# A nanobody against a head-tail adaptor protein

The target was a head-tail adaptor protein, of the kind that helps join a bacteriophage's head to its tail. The binding site centred on two strands linked by an acidic, glycine-rich turn, with neighbouring loops around them.

All structures and outcomes here were computational predictions, not experimental measurements.

Target sequence: MARLKEKHLPHRVDIVRLLGEGGEGELWSDPDTERPAYVEQKSRLVVDRRSTSSTSGQEITSTMFVVLLPTDDVQPRSRVTVFKGTPRERTAEVIDSAWFDYNARTPNHVELYLA

Starting nanobody: QVQLVESGGGPVEAGGSLRLSCAASGRDIDNYLIAWFRQAPGKEREFLSVLSMRFGPESIADSVKGRFTMSRDPAKITVYLQMNGLKPEDTAVYYCAALKTKNYFYFDRAEEYDDWGQGTQVTVSS

This is the structural model for those sequences.
Amino acid sequence: MARLKEKHLPHRVDIVRLLGEGGEGELWSDPDTERPAYVEQKSRLVVDRRSTSSTSGQEITSTMFVVLLPTDDVQPRSRVTVFKGTPRERTAEVIDSAWFDYNARTPNHVELYLA
Amino acid sequence: QVQLVESGGGPVEAGGSLRLSCAASGRDIDNYLIAWFRQAPGKEREFLSVLSMRFGPESIADSVKGRFTMSRDPAKITVYLQMNGLKPEDTAVYYCAALKTKNYFYFDRAEEYDDWGQGTQVTVSS
Repeated sequence: MARLKEKHLPHRVDIVRLLGEGGEGELWSDPDTERPAYVEQKSRLVVDRRSTSSTSGQEITSTMFVVLLPTDDVQPRSRVTVFKGTPRERTAEVIDSAWFDYNARTPNHVELYLA
Repeated sequence: QVQLVESGGGPVEAGGSLRLSCAASGRDIDNYLIAWFRQAPGKEREFLSVLSMRFGPESIADSVKGRFTMSRDPAKITVYLQMNGLKPEDTAVYYCAALKTKNYFYFDRAEEYDDWGQGTQVTVSS
């Protein structure tokens, strides 16, 4: 089975991950910098997965699409900085994250939809 | 699943210090939160601290903040609980536990954790 490799991911992003919740608030990672990514400005309606309730979530327009290595686990509400060091630099919240394991011809990868 | 083995417990005088260890093994350990809980006689398990094996930063319960510190050694796949300024009320069995990360969970609730160590006894004399 083909795996997505770093050479297929020409951009770099910084990620601050939401790791979990507790009674006194959230657990956040330190910044994970310079992660290989493919970043595309792309409008798409997606289900908003940032809710802490499994019964909630409405559709919202995502404006940024990010592909990551299959080893990058990123929860909704995590923050991603794209185009760092350029005039288009932007930090956005993850609306939805999904793992994809398609087939032998399509590498496994992670897809993020950002706000 | 993850296997967890605690060590480092024992008797200690009030005001003293102990360092507990939790050796972890198992598939996919980097995707787990590892937590310390304790259970005093006649009480329910109490959350103390948690960290991500892969990403680090700890969260510490307010009741022990300033006295207890959690850390990890990724090379040994081991987490630690450094306990300072120990008091008789810290007497308990101390457990480590593992929770595979997912959406919509509470890391300070014992029922979220599927994998537990056998526990190590800490006894603080006055």

Numbering is sequential along each chain, rather than by an antibody scheme.

At the start, the binder's CDR2 lay against target Arg17, Leu19 and Ser29. Its CDR3 ran along target Gly20 to Gly23 and reached the loop around target Ser51. Each trial substituted binder residues in the running best.

## The strand face and the Ser51 loop

Trial 1 made Ser52→Gly in CDR2, where the serine grazed target Leu19. The variant ranked far lower than the starting design, and no reliable pose emerged. So slight a contact hardly explained the loss; the serine may instead have supported the shape of CDR2.

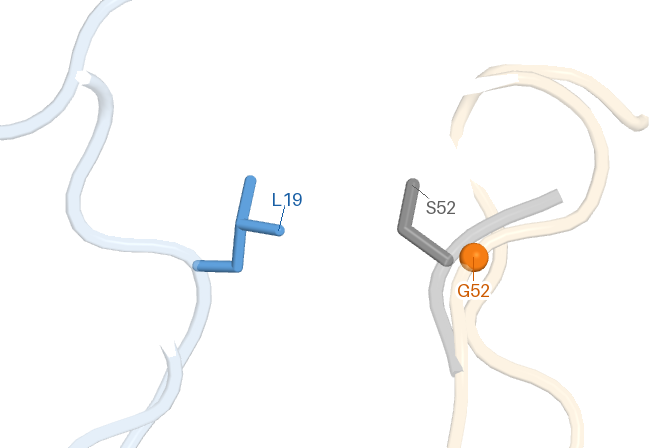
Ser52→Gly laid onto the earlier design's pose near target Leu19, with the old side chain gray, the new residue orange and the target blue. Here and below, any dashes link polar atoms that lie close in one sampled model; the description keeps to bonds found in a majority of the models.

Trial 2 paired Leu33→Ile in CDR1 with Tyr104→Asp in CDR3. The leucine had brushed target Leu19 and Leu27, while the tyrosine had rested on target Ser51 and Thr52 and hydrogen-bonded to the backbone of target Arg49 and Ser51. The pair scored below the start and could not be placed with confidence. Aspartate lacks the ring's reach and surface, though isoleucine's branching may also have mattered.

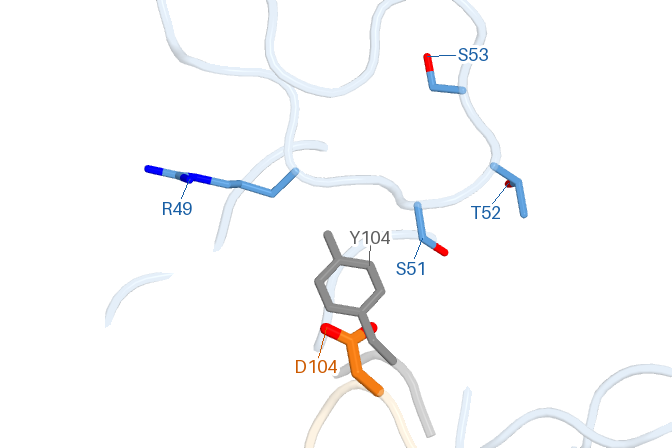
Tyr104→Asp beside target Arg49, Ser51, Thr52 and Ser53.

Trial 3 introduced Glu58→Thr in CDR2, at a residue in marginal contact with target Leu27. This was predicted to boost binding and became the running best. Threonine's contact was equally light, but binder Pro57 gained packing against target Leu27 and lost it against target Ser29. That adjustment may have helped, as may removing a negative charge near an acidic site.

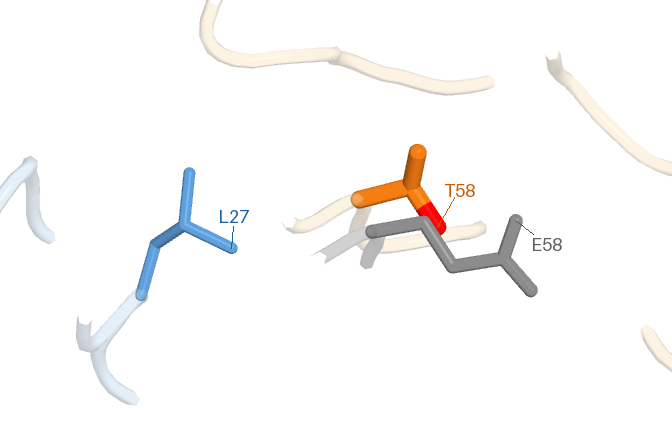
Glu58→Thr next to target Leu27.

## CDR2 around target Arg17 and Leu19

In trial 4, Ser52→Val replaced the serine at the edge of target Leu19. It scored far below the running best, with no dependable pose. Since both removing and enlarging this side chain were costly, the position probably needed something small and polar.

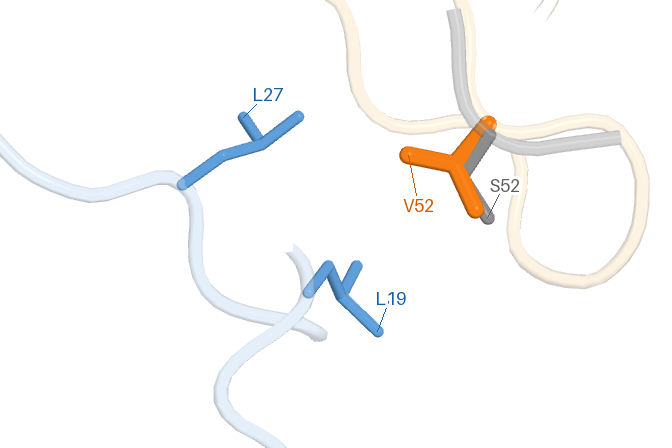
Ser52→Val with target Leu19 and Leu27.

Trial 5 combined Arg54→Asp and Tyr104→Glu. The arginine had hydrogen-bonded to the backbone of target Thr71, and the tyrosine to that of target Ser51, while lying against target Ser51 and Thr52. Together they were expected to reduce affinity sharply, and the binding geometry was uncertain. Lost contacts and repulsion from the acidic site were both plausible causes.

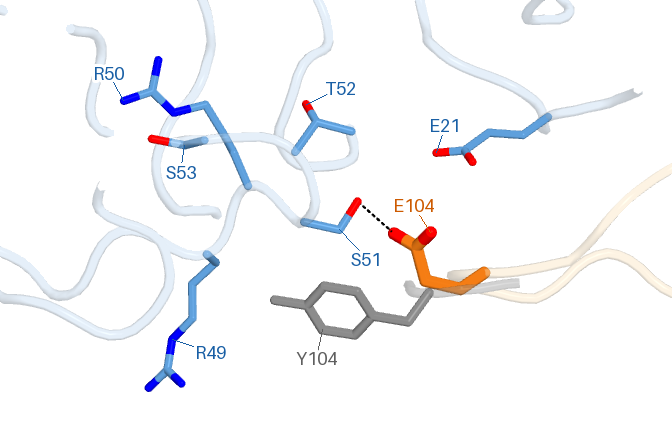
Tyr104→Glu near target Glu21 and the stretch from Arg49 to Ser53.

Trial 6 made Arg54→Glu and Phe55→Asp, replacing the arginine bonded to target Thr71 and the ring covering target Arg17, Leu19 and Ser29. The design ranked far lower and found no convincing pose. Although target Arg17 offered a positive charge, a short carboxylate was probably a poor substitute for the ring over target Leu19, and the glutamate may have added to the cost.

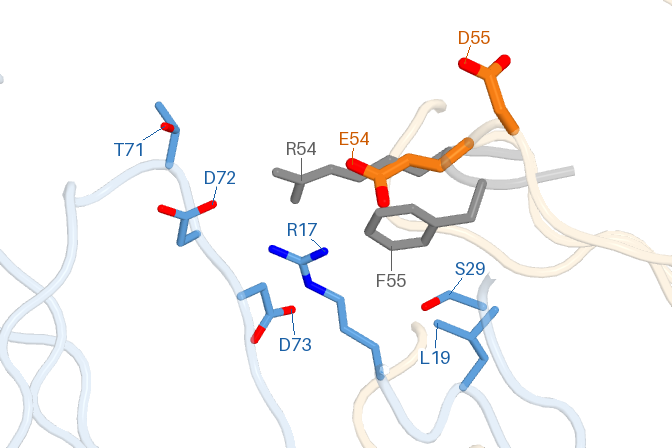
Phe55→Asp and Arg54→Glu laid onto the earlier pose, with target Arg17, Leu19, Ser29 and Thr71 to Asp73.

Trial 7 joined Leu33→Glu, at a residue skimming target Leu19, with Phe55→Leu, at the ring on target Arg17, Leu19 and Ser29. The combination was predicted to diminish binding greatly, and its contacts could not be trusted. A charge beside target Leu19 may have been unfavorable, or leucine may have lacked the flat surface needed at position 55.

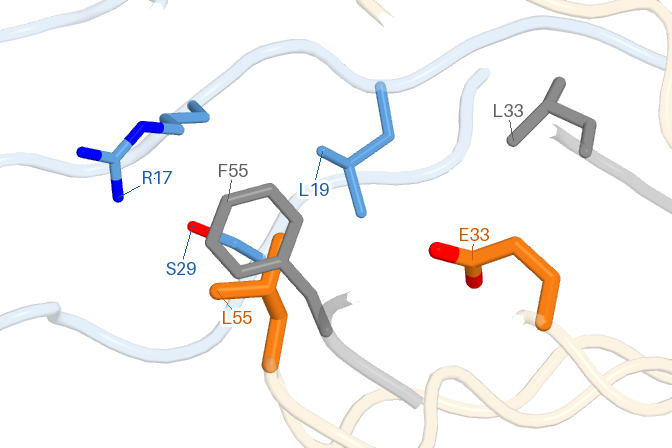
Phe55→Leu and Leu33→Glu with target Arg17, Leu19 and Ser29.

## The glycine-rich turn and its flanks

Trial 8 brought together Ser52→Ile and Asp108→Pro. The serine had lightly touched target Leu19; the aspartate had sat against target Gly22 and hydrogen-bonded to the backbone of target Gly23. This variant scored far below the running best, without a reliable pose. Isoleucine fitted the pattern of intolerance at position 52, although proline could also have distorted CDR3.

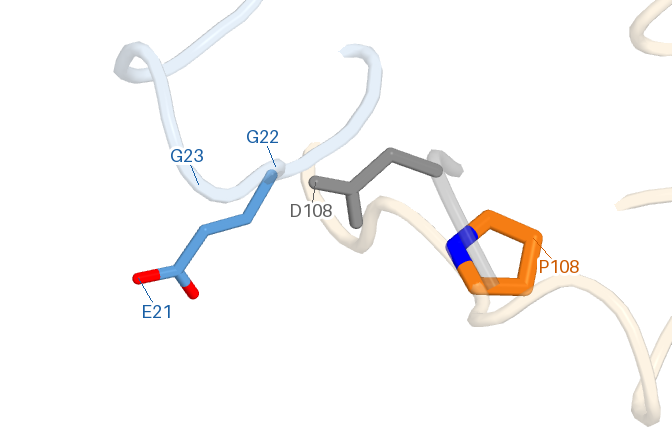
Asp108→Pro laid onto the earlier pose beside target Glu21, Gly22 and Gly23.

Trial 9 made Phe55→Tyr and Phe105→Leu. The first ring had covered target Arg17, Leu19 and Ser29, and the second had lain on target Gly20. The design ranked higher, and both substitutions were carried forward.

Binder Tyr55 kept the ring's packing and added a hydrogen bond to target Arg17. Binder Leu105 stayed on target Gly20 and formed a main-chain hydrogen bond with target Glu21. Nearby, binder Asn103 moved from target Pro76 to Gln75, which also gained a backbone hydrogen bond with binder Tyr104, while binder Arg54 lost its bond to target Thr71. Adding polar contacts while preserving packing probably helped, but neither substitution could be credited alone.

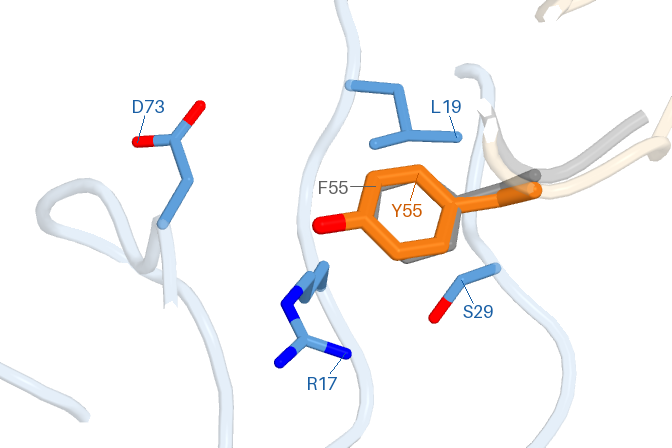
Phe55→Tyr among target Arg17, Leu19, Ser29 and Asp73.

In trial 10, Pro57→Ile altered a CDR2 residue nestled against target Leu19, Leu27 and Trp28. It was expected to reduce affinity and was not kept. Isoleucine retained only target Leu27, although CDR3 gained contacts with target Arg49, Gln75 and Pro76. A bulky, branched side chain may have fitted poorly where the compact proline had sat.

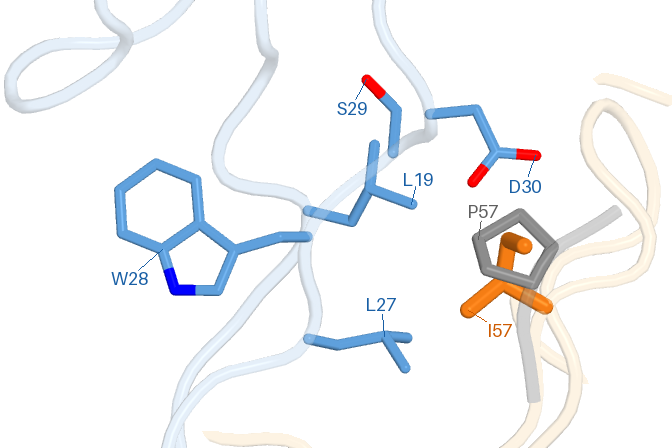
Pro57→Ile with target Leu19 and Leu27 to Asp30.

Trial 11 tested Asn103→Ser, where the asparagine leaned on target Gln75. Predicted binding was essentially unchanged, so the running best stood. Serine hydrogen-bonded to target Gln75, but binder Tyr104 lost its backbone bond to that residue, suggesting an even trade.

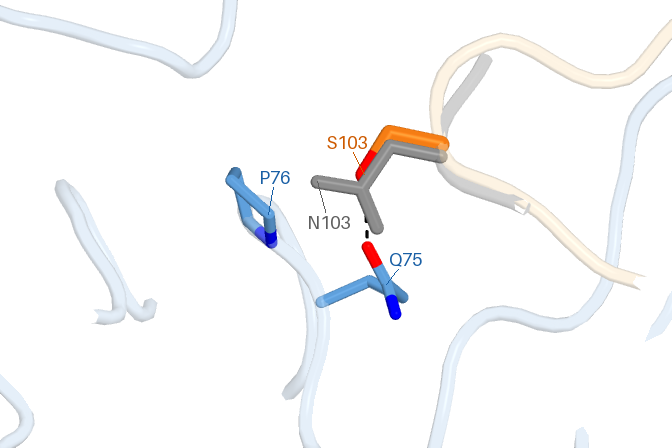
Asn103→Ser beside target Gln75 and Pro76.

Trial 12 combined Pro57→Ala with Tyr106→Lys. The proline had contacted target Leu19, Leu27 and Trp28, and the tyrosine had rested against target Glu21. The pair scored above the running best and replaced it. Lysine formed a salt bridge with target Glu21, alanine kept only target Leu27, and binder Tyr104 lost contact with target Thr52. The charge pairing was an attractive explanation, but whether alanine helped or carried a hidden cost was unresolved.

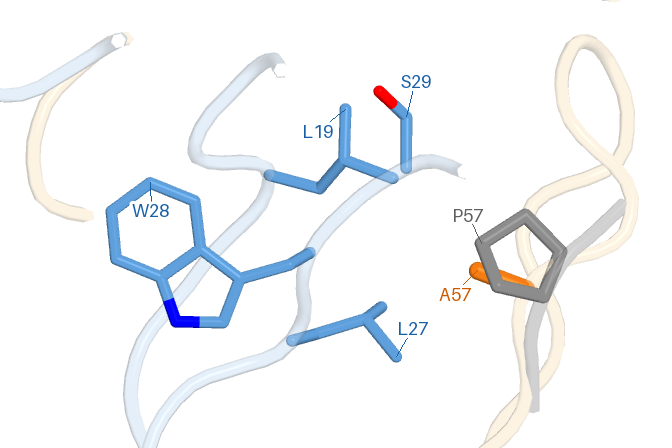
Pro57→Ala with target Leu19, Leu27, Trp28 and Ser29.

## CDR3 between target Gln75 and the turn

Trial 13 made Thr101→Ile and Lys102→Arg. The threonine had no persistent target contact, and the lysine only just reached target Gln75. The variant ranked lower and was dropped. Both new residues grazed target Gln75, and isoleucine also brushed target Leu19. These faint contacts did not explain the decline.

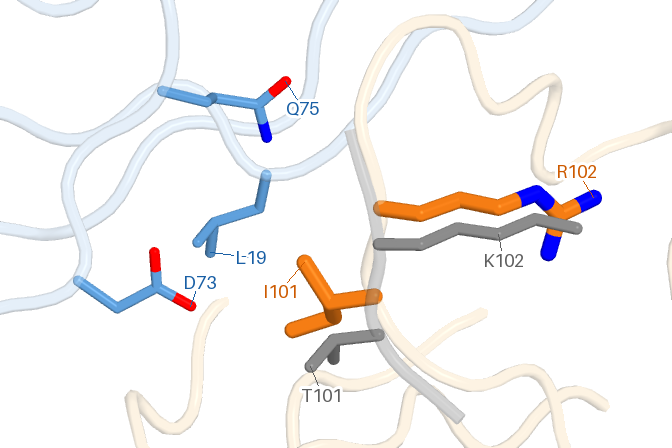
Thr101→Ile and Lys102→Arg near target Leu19, Asp73 and Gln75.

Trial 14 paired Phe107→Tyr with Asp108→Leu. The phenylalanine had lain across target Gly20, Glu21, Gly22 and Leu27, with a main-chain hydrogen bond to target Glu21. The aspartate had touched target Gly22 and bonded to the backbone of target Gly23. The substitutions were predicted to diminish binding severely.

Tyrosine preserved the phenylalanine's contacts. Leucine met target Gly22 and Gly23 without the hydrogen bond, and binder Asp62, in the framework, lost its packing against target Glu24. Glycine-rich turns expose backbone to polar partners, so losing the aspartate was a plausible cause, though the added hydroxyl could also have been costly.

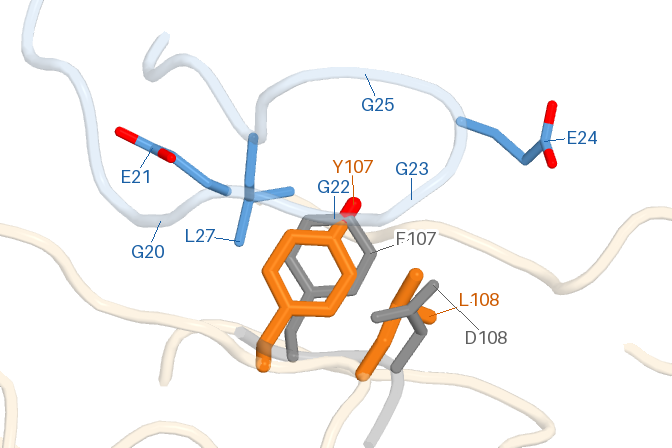
Phe107→Tyr and Asp108→Leu along target Gly20 to Gly25 and Leu27.

Trial 15 made Lys102→Arg and Lys106→Arg, exchanging one lysine at the fringe of target Gln75 and another salt-bridged to target Glu21. It ranked about level with the running best, which was retained. Binder Arg102 remained peripheral, and binder Arg106 lay against target Glu21 without the salt bridge. Binder Tyr104 regained target Thr52, while binder Leu105 lost target Gly20. Either these shifts balanced or the salt bridge itself was dispensable.

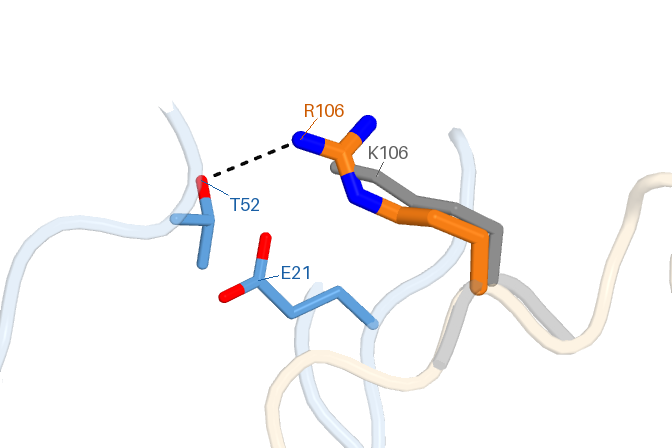
Lys106→Arg with target Glu21 and Thr52.

## The whole interface

The overall best came from trial 12 and carried Phe55→Tyr, Pro57→Ala, Glu58→Thr, Phe105→Leu and Tyr106→Lys. It ranked far higher than the start, and its interface was predicted with moderate confidence.

Final nanobody: QVQLVESGGGPVEAGGSLRLSCAASGRDIDNYLIAWFRQAPGKEREFLSVLSMRYGATSIADSVKGRFTMSRDPAKITVYLQMNGLKPEDTAVYYCAALKTKNYLKFDRAEEYDDWGQGTQVTVSS

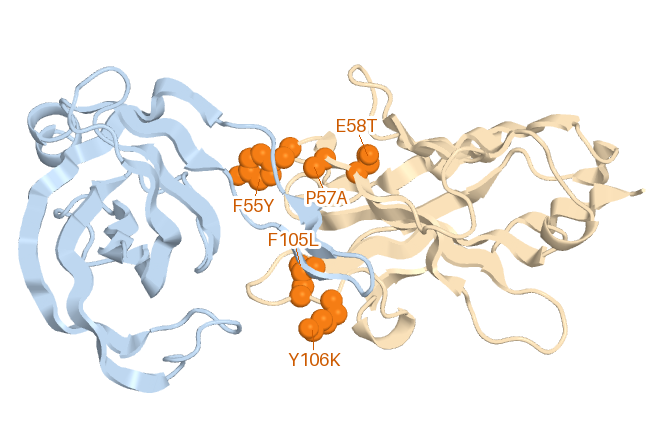
The final complex, with the target pale blue, the binder pale orange and side chains differing from the start as orange spheres.

The predictions favored a CDR3 that followed the target's exposed backbone. Binder Leu105 and Phe107 supplied hydrophobic packing and main-chain bonds to target Glu21, while binder Asp108 gave the turn a polar partner. Lysine or arginine at binder position 106 suited target Glu21, and the aromatic binder Tyr104 reached the target's Ser51 loop.

In CDR2, they favored serine at 52, a hydrogen-bonding aromatic ring at 55, a compact residue at 57 and threonine over glutamate at 58. They argued against replacing binder Ser52 or placing isoleucine at 57. On evidence from paired substitutions only, they also disfavored acidic residues at binder positions 33, 54, 55 and 104, and the loss of binder Asp108.